# Substitutions in a minibinder against a Nitrosopumilus polyketide cyclase

The surface covered by the binder lay mainly on β-strands of a polyketide cyclase from Nitrosopumilus cobalaminigenes, where hydrophobic side chains alternated with polar and charged ones. The 79-residue minibinder met it chiefly through helices 1 and 3. All structures and binding effects were estimated by computation, and none was tested experimentally.

Target sequence: MKSFYLCRHSMLDRNDLFEISTNVDNFHNVMPNYFKSMDVIEDNTSEKIVLEKISFLGKTLDVKTKHIVLPPNLHGVFILSGPLSGTSFIENYESDDMGTKIIIQVSLQINGFLKFVPLIEKLISKKMNNVMNEFIISAESFSQRHLFYKS

Starting binder: MGTLTEEEGIAVLRAAREVARISDEVEDREERVRRVKALFRRLKPSERQSLYNFLKYLAEIFKLPRAIGDLTEADIWED

Predicted starting complex, target first:
């Protein structure tokens, strides 16, 4: 139904930021408040099916997702189950003089009784923006610790 | 309700990769236009709209990819 964009900047090199974002097995350590666990149940050459436990609207939801990683800069995430089933994220990572810009095209699908919640799309959009803010902070913090031990 | 199915979203993602490749690797402007035009014509209308919107947003923000700036509306929507 609704498409919108998330846009953020990071000081990190594109390859470093892309690796942090697409390393599914480690992502719960990067974003522990929002991604409680991520369990890869199918792993093909460019596709992973992941069982995720995520924090959403004060609750933990079990969500199945498909991740498609197209190095060096494209990551697609497709929600396969739950109240947001059919929602997709198409993520583009581009280098610039100051680091990396991230653009995500969000195609939001809301199912079931959640369709009747007033302002649910605005609430979800606000939550996604907060998650992106925390992601940038966490990724930069994670990378700085790594740089001190780079060999 | 949804604007794209899973299969449509994947097609858009892979098409975005191909546009970037054409933009980086093909130096001749007319050949870039030809290849991107052909790529768009292989997509369903919903996929074309999603890809077009995404690339226009990228072009406006980053002036990338140059291949999308070479196209007209007719190049994208006419069969």

Each step applied substitutions to the baseline, meaning the best binder up to that point, and was compared with it.

## 1. p.Leu13Tyr + p.Phe54Tyr + p.Phe62Leu

Binder Leu13, in helix 1, lay against target Ile68, Leu70, Leu74 and Gly76. Binder Phe54, in helix 3, met target Ile90, Asn92 and Gln105, while loop residue Phe62 covered target Lys101 and Ile103. Predicted binding was judged worse than the baseline's. No reliable pose emerged. Tyrosine may have crowded the leucine's hydrophobic site, but no substitution was isolated.

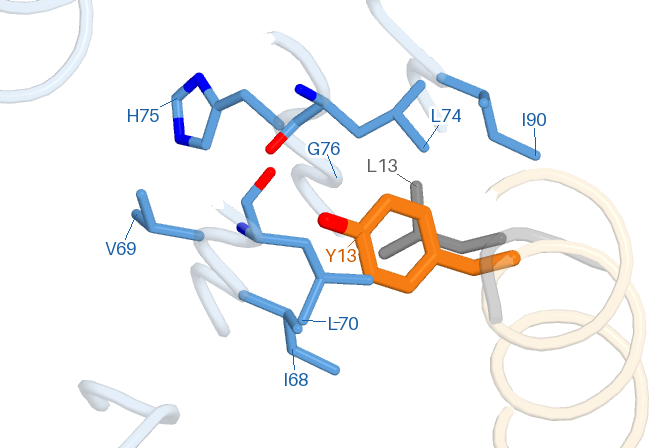
p.Leu13Tyr overlaid on the earlier pose near target Ile68, Leu70 and Leu74, with the old side chain gray, the new one orange and target residues blue. In every panel, a dashed line is a polar contact in that particular model; the text counts only contacts that most of the models share.

## 2. p.Met1Tyr + p.Asn53Trp

Binder Met1 only grazed target Met1, and Asn53, in helix 3, brushed target Tyr5 and Gln105. With both aromatics in place, the binder underperformed the baseline in prediction. Its placement was uncertain, and the slight original contacts did not explain the loss.

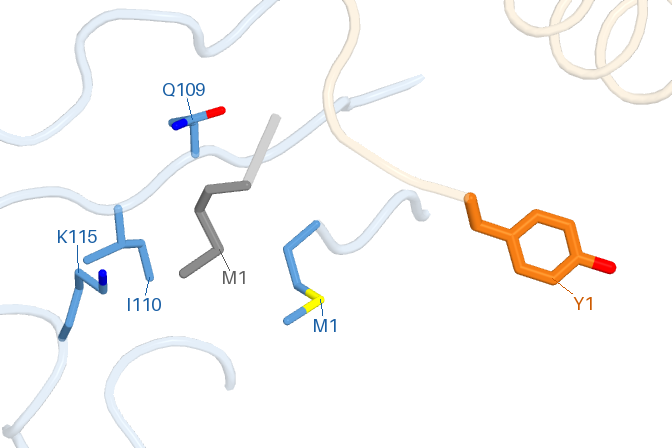
p.Met1Tyr overlaid on the earlier pose near target Met1 and Gln109.

## 3. p.Gly9Ile + p.Phe62Arg

Binder Gly9, in helix 1, lightly touched target Phe78 and Ile90, while Phe62 rested on target Lys101 and Ile103. After these substitutions, the binder was expected to bind more loosely. It could not be positioned with confidence. Isoleucine may have lacked room, or arginine may have been repelled by the target lysine.

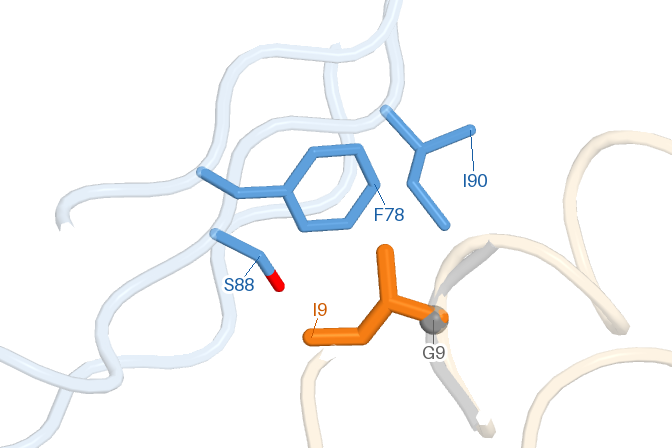
p.Gly9Ile overlaid on the earlier pose near target Phe78 and Ile90.

## 4. p.Glu6Pro + p.Asn53Lys + p.Tyr57Ile

Binder Glu6 formed a salt bridge with target Lys66 and touched Leu80. Binder Asn53 skimmed target Tyr5 and Gln105, and Tyr57 lay on target Tyr5 and Ile103. Against the baseline, modeled binding was weaker. No dependable pose was found. Proline might have disturbed helix 1, and isoleucine offered less packing surface than tyrosine.

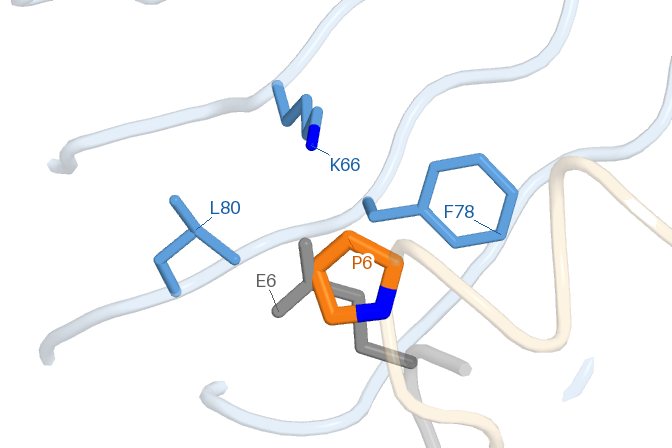
p.Glu6Pro beside target Lys66, Phe78 and Leu80.

## 5. p.Val12Met + p.Phe54Ile + p.Leu58Thr

Binder Val12 and Phe54 both leaned on target Ile90, with Phe54 also reaching Asn92 and Gln105. Binder Leu58 met target Asn92 and Ile103. The combination was a predicted setback. The complex remained poorly defined, perhaps because neighboring packing sites were reshaped together.

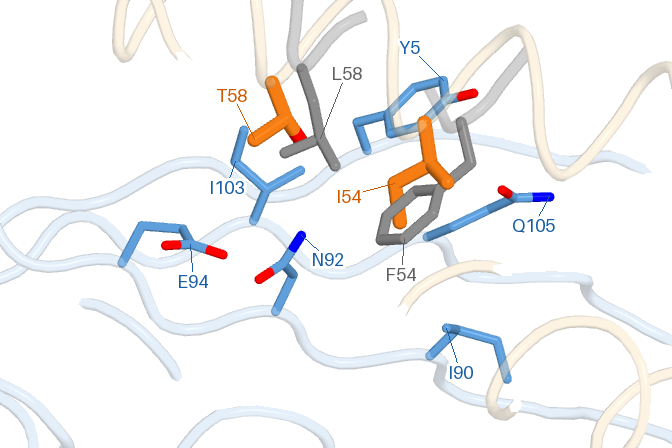
p.Phe54Ile + p.Leu58Thr near target Ile90, Asn92, Ile103 and Gln105.

## 6. p.Ile10Thr + p.Ile61Val

Binder Ile10 packed against target Ile68 and Phe78, and Ile61, in helix 3, against target Lys101 and Ile103. This variant was computed to bind less tightly than the baseline. Its pose was unreliable. Polar threonine plausibly suited the hydrophobic patch poorly, although the valine's share was unknown.

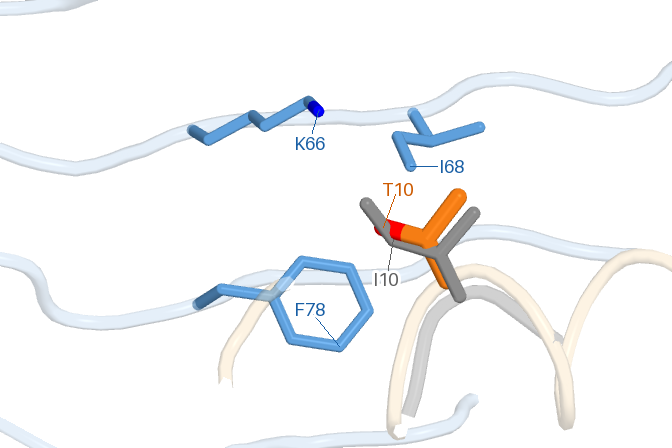
p.Ile10Thr beside target Ile68 and Phe78.

## 7. p.Glu6Asp + p.Tyr57Met + p.Leu64Tyr

Binder Glu6 paired with target Lys66, Tyr57 contacted target Tyr5 and Ile103, and loop residue Leu64 had no persistent partner. The variant's predicted binding was judged worse. No trustworthy arrangement resulted. Losing the aromatic ring at binder position 57 was one possible cause.

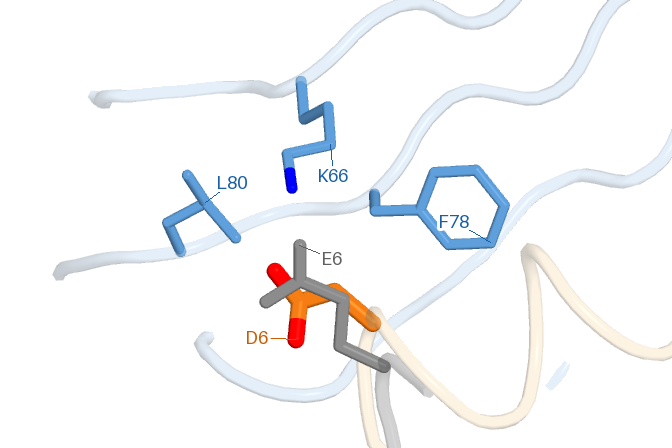
p.Glu6Asp beside target Lys66, Phe78 and Leu80.

## 8. p.Gly9Leu

Binder Gly9 faced target Phe78 and Ile90 with minimal contact. With leucine in place, the binder fell short of the baseline in modeled binding. Its pose was again uncertain. This isolated substitution suggested that helix 1 passed too close to the sheet here for a bulky side chain, consistent with step 3.

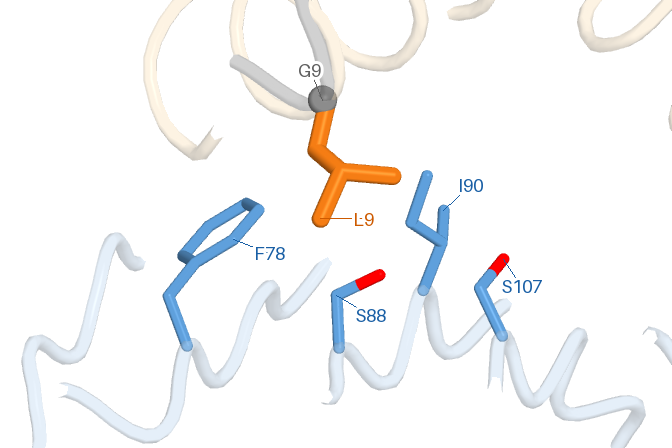
p.Gly9Leu overlaid on the earlier pose near target Phe78, Ser88 and Ile90.

## 9. p.Ala20Gln + p.Leu58His + p.Ile61Asn

Binder Ala20, in helix 1, had no steady contact. Binder Leu58 touched target Asn92 and Ile103, and Ile61 touched target Lys101 and Ile103. After these substitutions, the binder was predicted to bind far more tightly and became the baseline.

Binder Gln20 hydrogen-bonded to target Asn73, and His58 to target Asn92. Binder Asn61 made a backbone hydrogen bond with target Lys101 and still touched Ile103. Supplying partners for the target's asparagines probably helped, though the contributions were not separated.

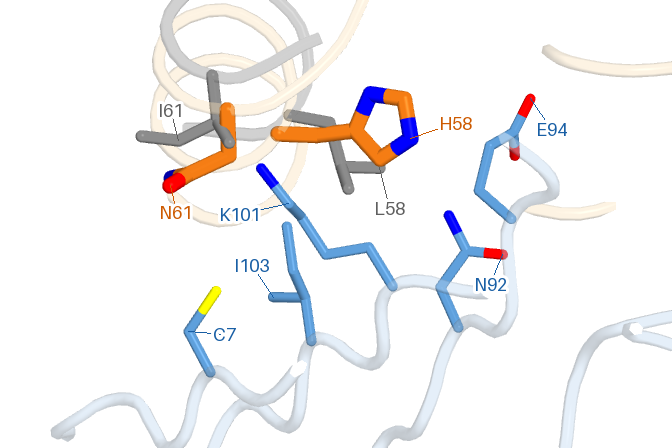
p.Leu58His + p.Ile61Asn near target Asn92, Lys101 and Ile103.

## 10. p.Leu4Ile + p.Arg17Lys

Binder loop residue Leu4 grazed target Gly86 and Ser107. Binder Arg17 lay across target Leu70 and Leu74, hydrogen-bonding to Asn73 and the backbone of Leu70 and Pro71. Predicted binding was equivalent to that of the baseline, which was retained.

Binder Ile4 remained peripheral, and Asn61 lost its packing on target Ile103. Binder Lys17 kept arginine's contacts except the bond to target Leu70, suggesting that either long, basic side chain could serve.

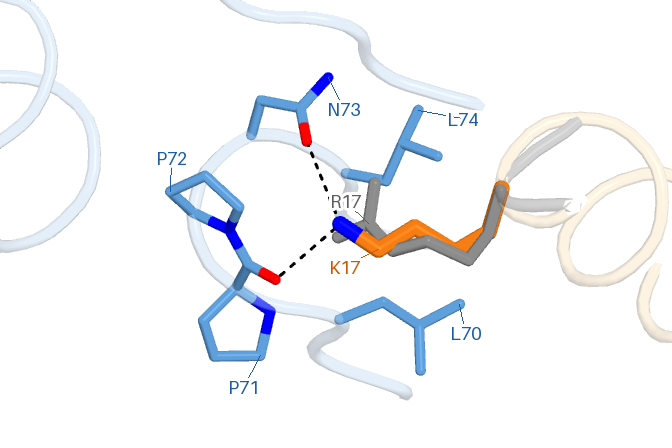
p.Arg17Lys beside target Leu70, Pro71, Asn73 and Leu74.

## 11. p.Thr3Val + p.Ile76Val

Binder Thr3, in the opening loop, touched target Met1 and Gln109 and hydrogen-bonded to the latter. Binder Ile76, in helix 5, had no lasting target contact. The pair was a predicted improvement and was carried forward.

Binder Val3 kept the packing without the hydrogen bond, Val76 gained no partner, and Asn61 lost its packing on target Ile103. These contacts did not explain the gain.

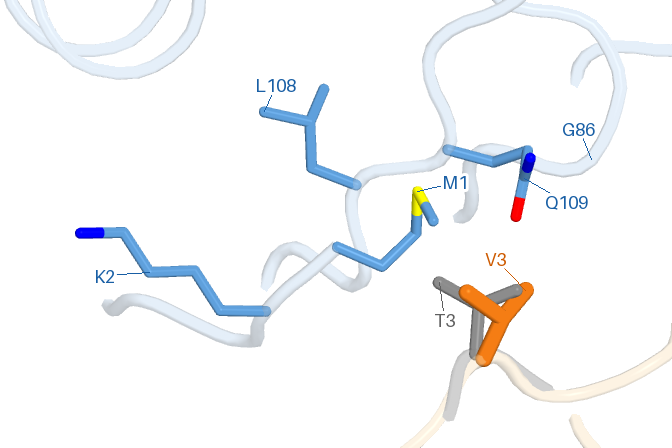
p.Thr3Val beside target Met1 and Gln109.

## 12. p.Ala74Glu

Binder Ala74, in helix 5, made no stable contact with the target. The variant was expected to bind about as tightly as the baseline and was not adopted. Glutamate also found no partner, so the added charge was presumably too remote to matter.

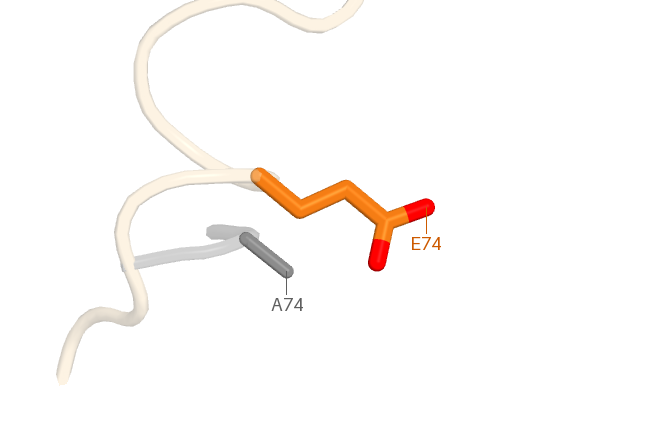
p.Ala74Glu, with no target residue close enough to be drawn.

## 13. p.Asn61Val

Binder Asn61 made a backbone hydrogen bond with target Lys101. The variant's modeled binding was judged equivalent, and asparagine stayed. Valine preserved that bond and added packing on target Cys7 and Ile103, suggesting that the asparagine side chain was not essential.

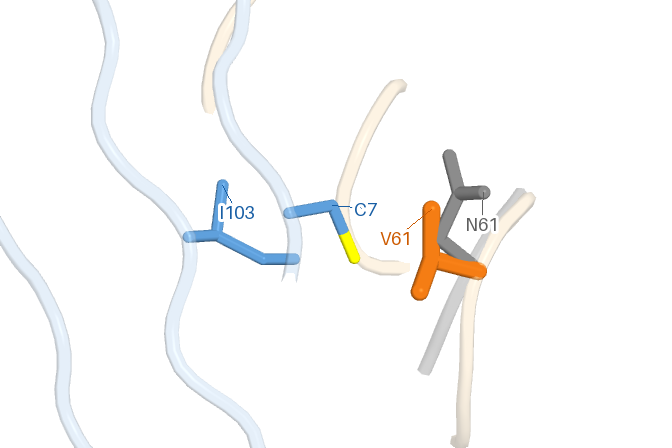
p.Asn61Val beside target Cys7 and Ile103.

## 14. p.Leu4Phe + p.Gln20Arg + p.Phe54Gly

Binder Leu4 brushed target Gly86 and Ser107. Binder Gln20 now hydrogen-bonded to target Asn73 and Asn92 and touched Leu74, while Phe54 covered target Ile90, Asn92 and Gln105. With these substitutions, the binder fell far below the baseline in predicted binding.

Binder Phe4 reached target Met1 and Ser107, but Arg20 lost glutamine's bonds and approached the like charge of target Arg14. Binder Gly54 made only a backbone hydrogen bond with target Tyr5, and Arg17 lost its bond to target Asn73. Repulsion and lost aromatic packing were both plausible causes.

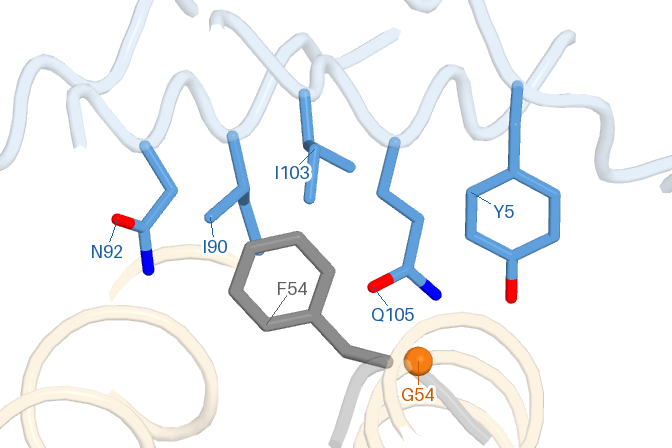
p.Phe54Gly near target Tyr5, Ile90, Asn92 and Gln105.

## 15. p.Phe62Asp

Binder Phe62 rested on target Glu94, Lys101 and Ile103. After this substitution, the binder was predicted to bind more tightly and became the baseline.

Binder Asp62 held no steady contact, Lys63 moved against target Glu94, and Asn61 lost its bond to target Lys101. Removing the ring may have let the loop settle differently, but the contacts offered no clear explanation.

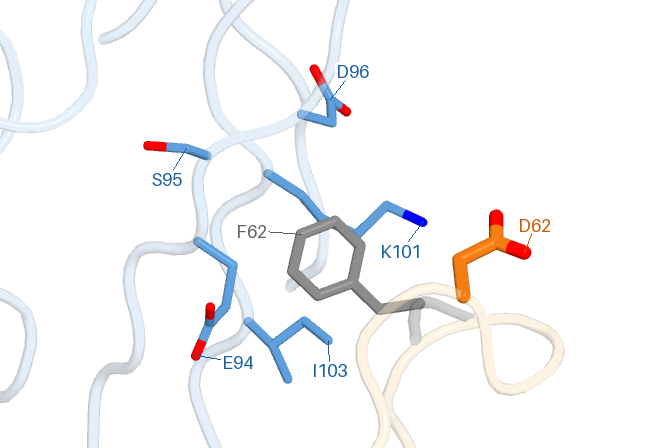
p.Phe62Asp near target Glu94, Lys101 and Ile103.

## 16. p.Gly2Asn + p.Arg17Ile

Binder Gly2 scarcely reached target Met1, whereas Arg17 combined packing on target Leu70 and Leu74 with hydrogen bonds to Leu70, Pro71 and Asn73. Relative to the baseline, computed binding was far weaker. No credible pose was obtained. Unlike lysine, isoleucine could not donate side-chain hydrogen bonds, making it the likelier cause, although it was not tested alone.

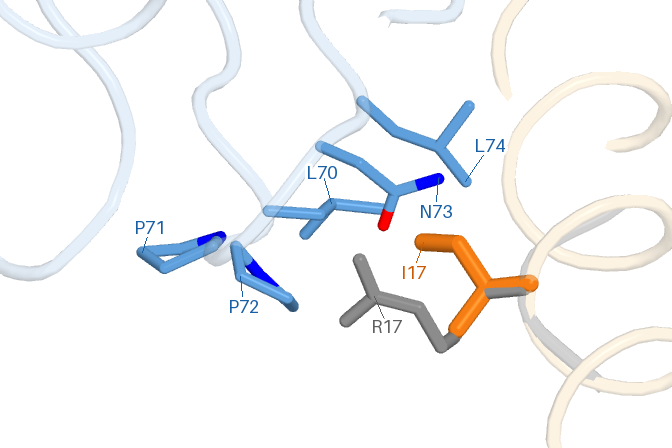
p.Arg17Ile overlaid on the earlier pose near target Leu70, Pro71, Asn73 and Leu74.

## 17. p.Glu6Leu + p.Ala16Phe

Binder Glu6 touched target Phe78 and formed a salt bridge with Lys66. Binder Ala16, in helix 1, just reached target Leu74. The pair was a modeled improvement and was adopted.

Binder Leu6 packed on target Phe78 and Leu80, and Phe16 on target Leu74 and Asn92, while Phe54 lost contact with target Asn92. Binder Arg14 gained a salt bridge with target Glu47, Leu13 regained target Leu74, and Tyr57 reached target Cys7. Broader hydrophobic coverage may have outweighed the lost bridge to target Lys66.

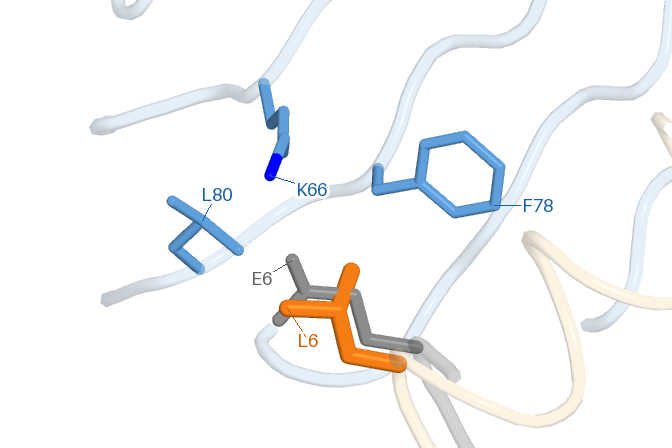
p.Glu6Leu beside target Lys66, Phe78 and Leu80.

## 18. p.Ile10Tyr + p.Asn61Ile

Binder Ile10 sat on target Ile68 and Phe78, and Asn61 again made a backbone hydrogen bond with target Lys101. This variant was predicted to bind less tightly than the baseline and was discarded.

Binder Tyr10 kept target Ile68 and hydrogen-bonded to Glu47 but left Phe78, while Ile61 traded the backbone bond for packing on target Ile103. Binder Leu6 lost target Leu80, Leu13 lost target Leu70 and Leu74, and Asp62 approached the like-charged target Glu94. The larger ring may have displaced helix 1.

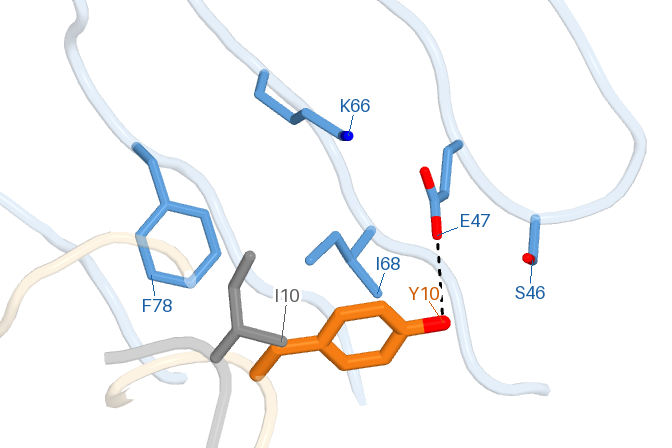
p.Ile10Tyr beside target Glu47, Ile68 and Phe78.

## 19. p.Gly9Asp + p.Phe54Tyr

Binder Gly9 lay in light contact with target Phe78 and Ile90. Binder Phe54 packed on target Ile90, Ile103 and Gln105, with a backbone hydrogen bond to Gln105. Predicted binding was judged far worse, and the baseline stood.

Binder Asp9 pressed on target Phe78 and hydrogen-bonded to Ser88. Binder Tyr54 kept the packing, reached target Tyr5 and hydrogen-bonded to the backbone of target Ile90, Asn92 and Ile103. The cost of burying a charge and a hydroxyl may have exceeded the value of these bonds.

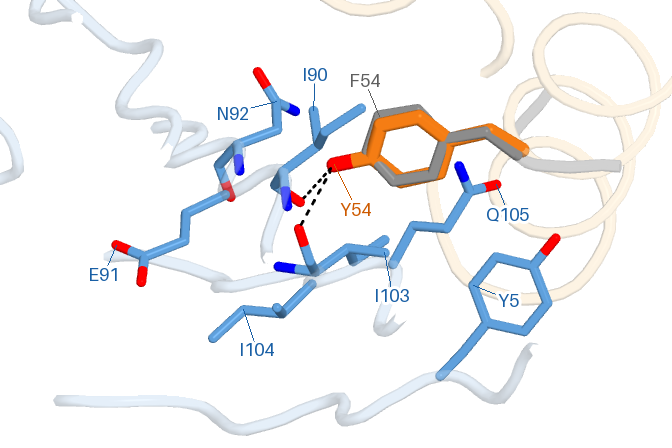
p.Phe54Tyr near target Tyr5, Ile90, Asn92, Ile103 and Gln105.

## The resulting design

The best binder was that of step 17, carrying p.Thr3Val + p.Glu6Leu + p.Ala16Phe + p.Ala20Gln + p.Leu58His + p.Ile61Asn + p.Phe62Asp + p.Ile76Val. Its interface was modeled with confidence, and its predicted binding far exceeded that of the starting design.

Final binder: MGVLTLEEGIAVLRAFREVQRISDEVEDREERVRRVKALFRRLKPSERQSLYNFLKYHAENDKLPRAIGDLTEADVWED

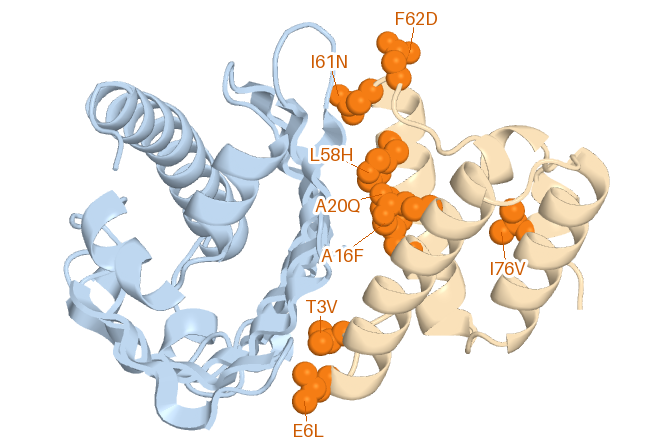
The whole final complex, with the target pale blue, the binder pale orange and side chains that differ from the start as orange spheres.

## What the predictions favored

Along helix 1, the predictions favored hydrophobic binder residues Leu6, Ile10, Val12, Leu13 and Phe16 over target Ile68, Leu70, Leu74, Phe78, Leu80 and Ile90, with glycine at binder position 9. Polar contacts bordered this patch. Binder Arg14 paired with target Glu47, arginine or lysine at binder position 17 reached target Pro71 and Asn73, and binder Gln20 bonded to target Asn73, Asn92 and Glu94.

On helix 3, the favored arrangement placed binder Phe54 and Tyr57 over target Ile90, Ile103 and Tyr5, with His58 bonded to target Asn92 and Ser50 to target Gln105. Binder position 61 accepted asparagine or valine, and position 62 did better with aspartate than phenylalanine.

The clearest feature to avoid was bulk at binder position 9. Replacing binder Ile10, Leu13, Phe54 or Tyr57, or introducing isoleucine at 17 or arginine at 20, also accompanied weaker predicted binding, although only in combination with other substitutions.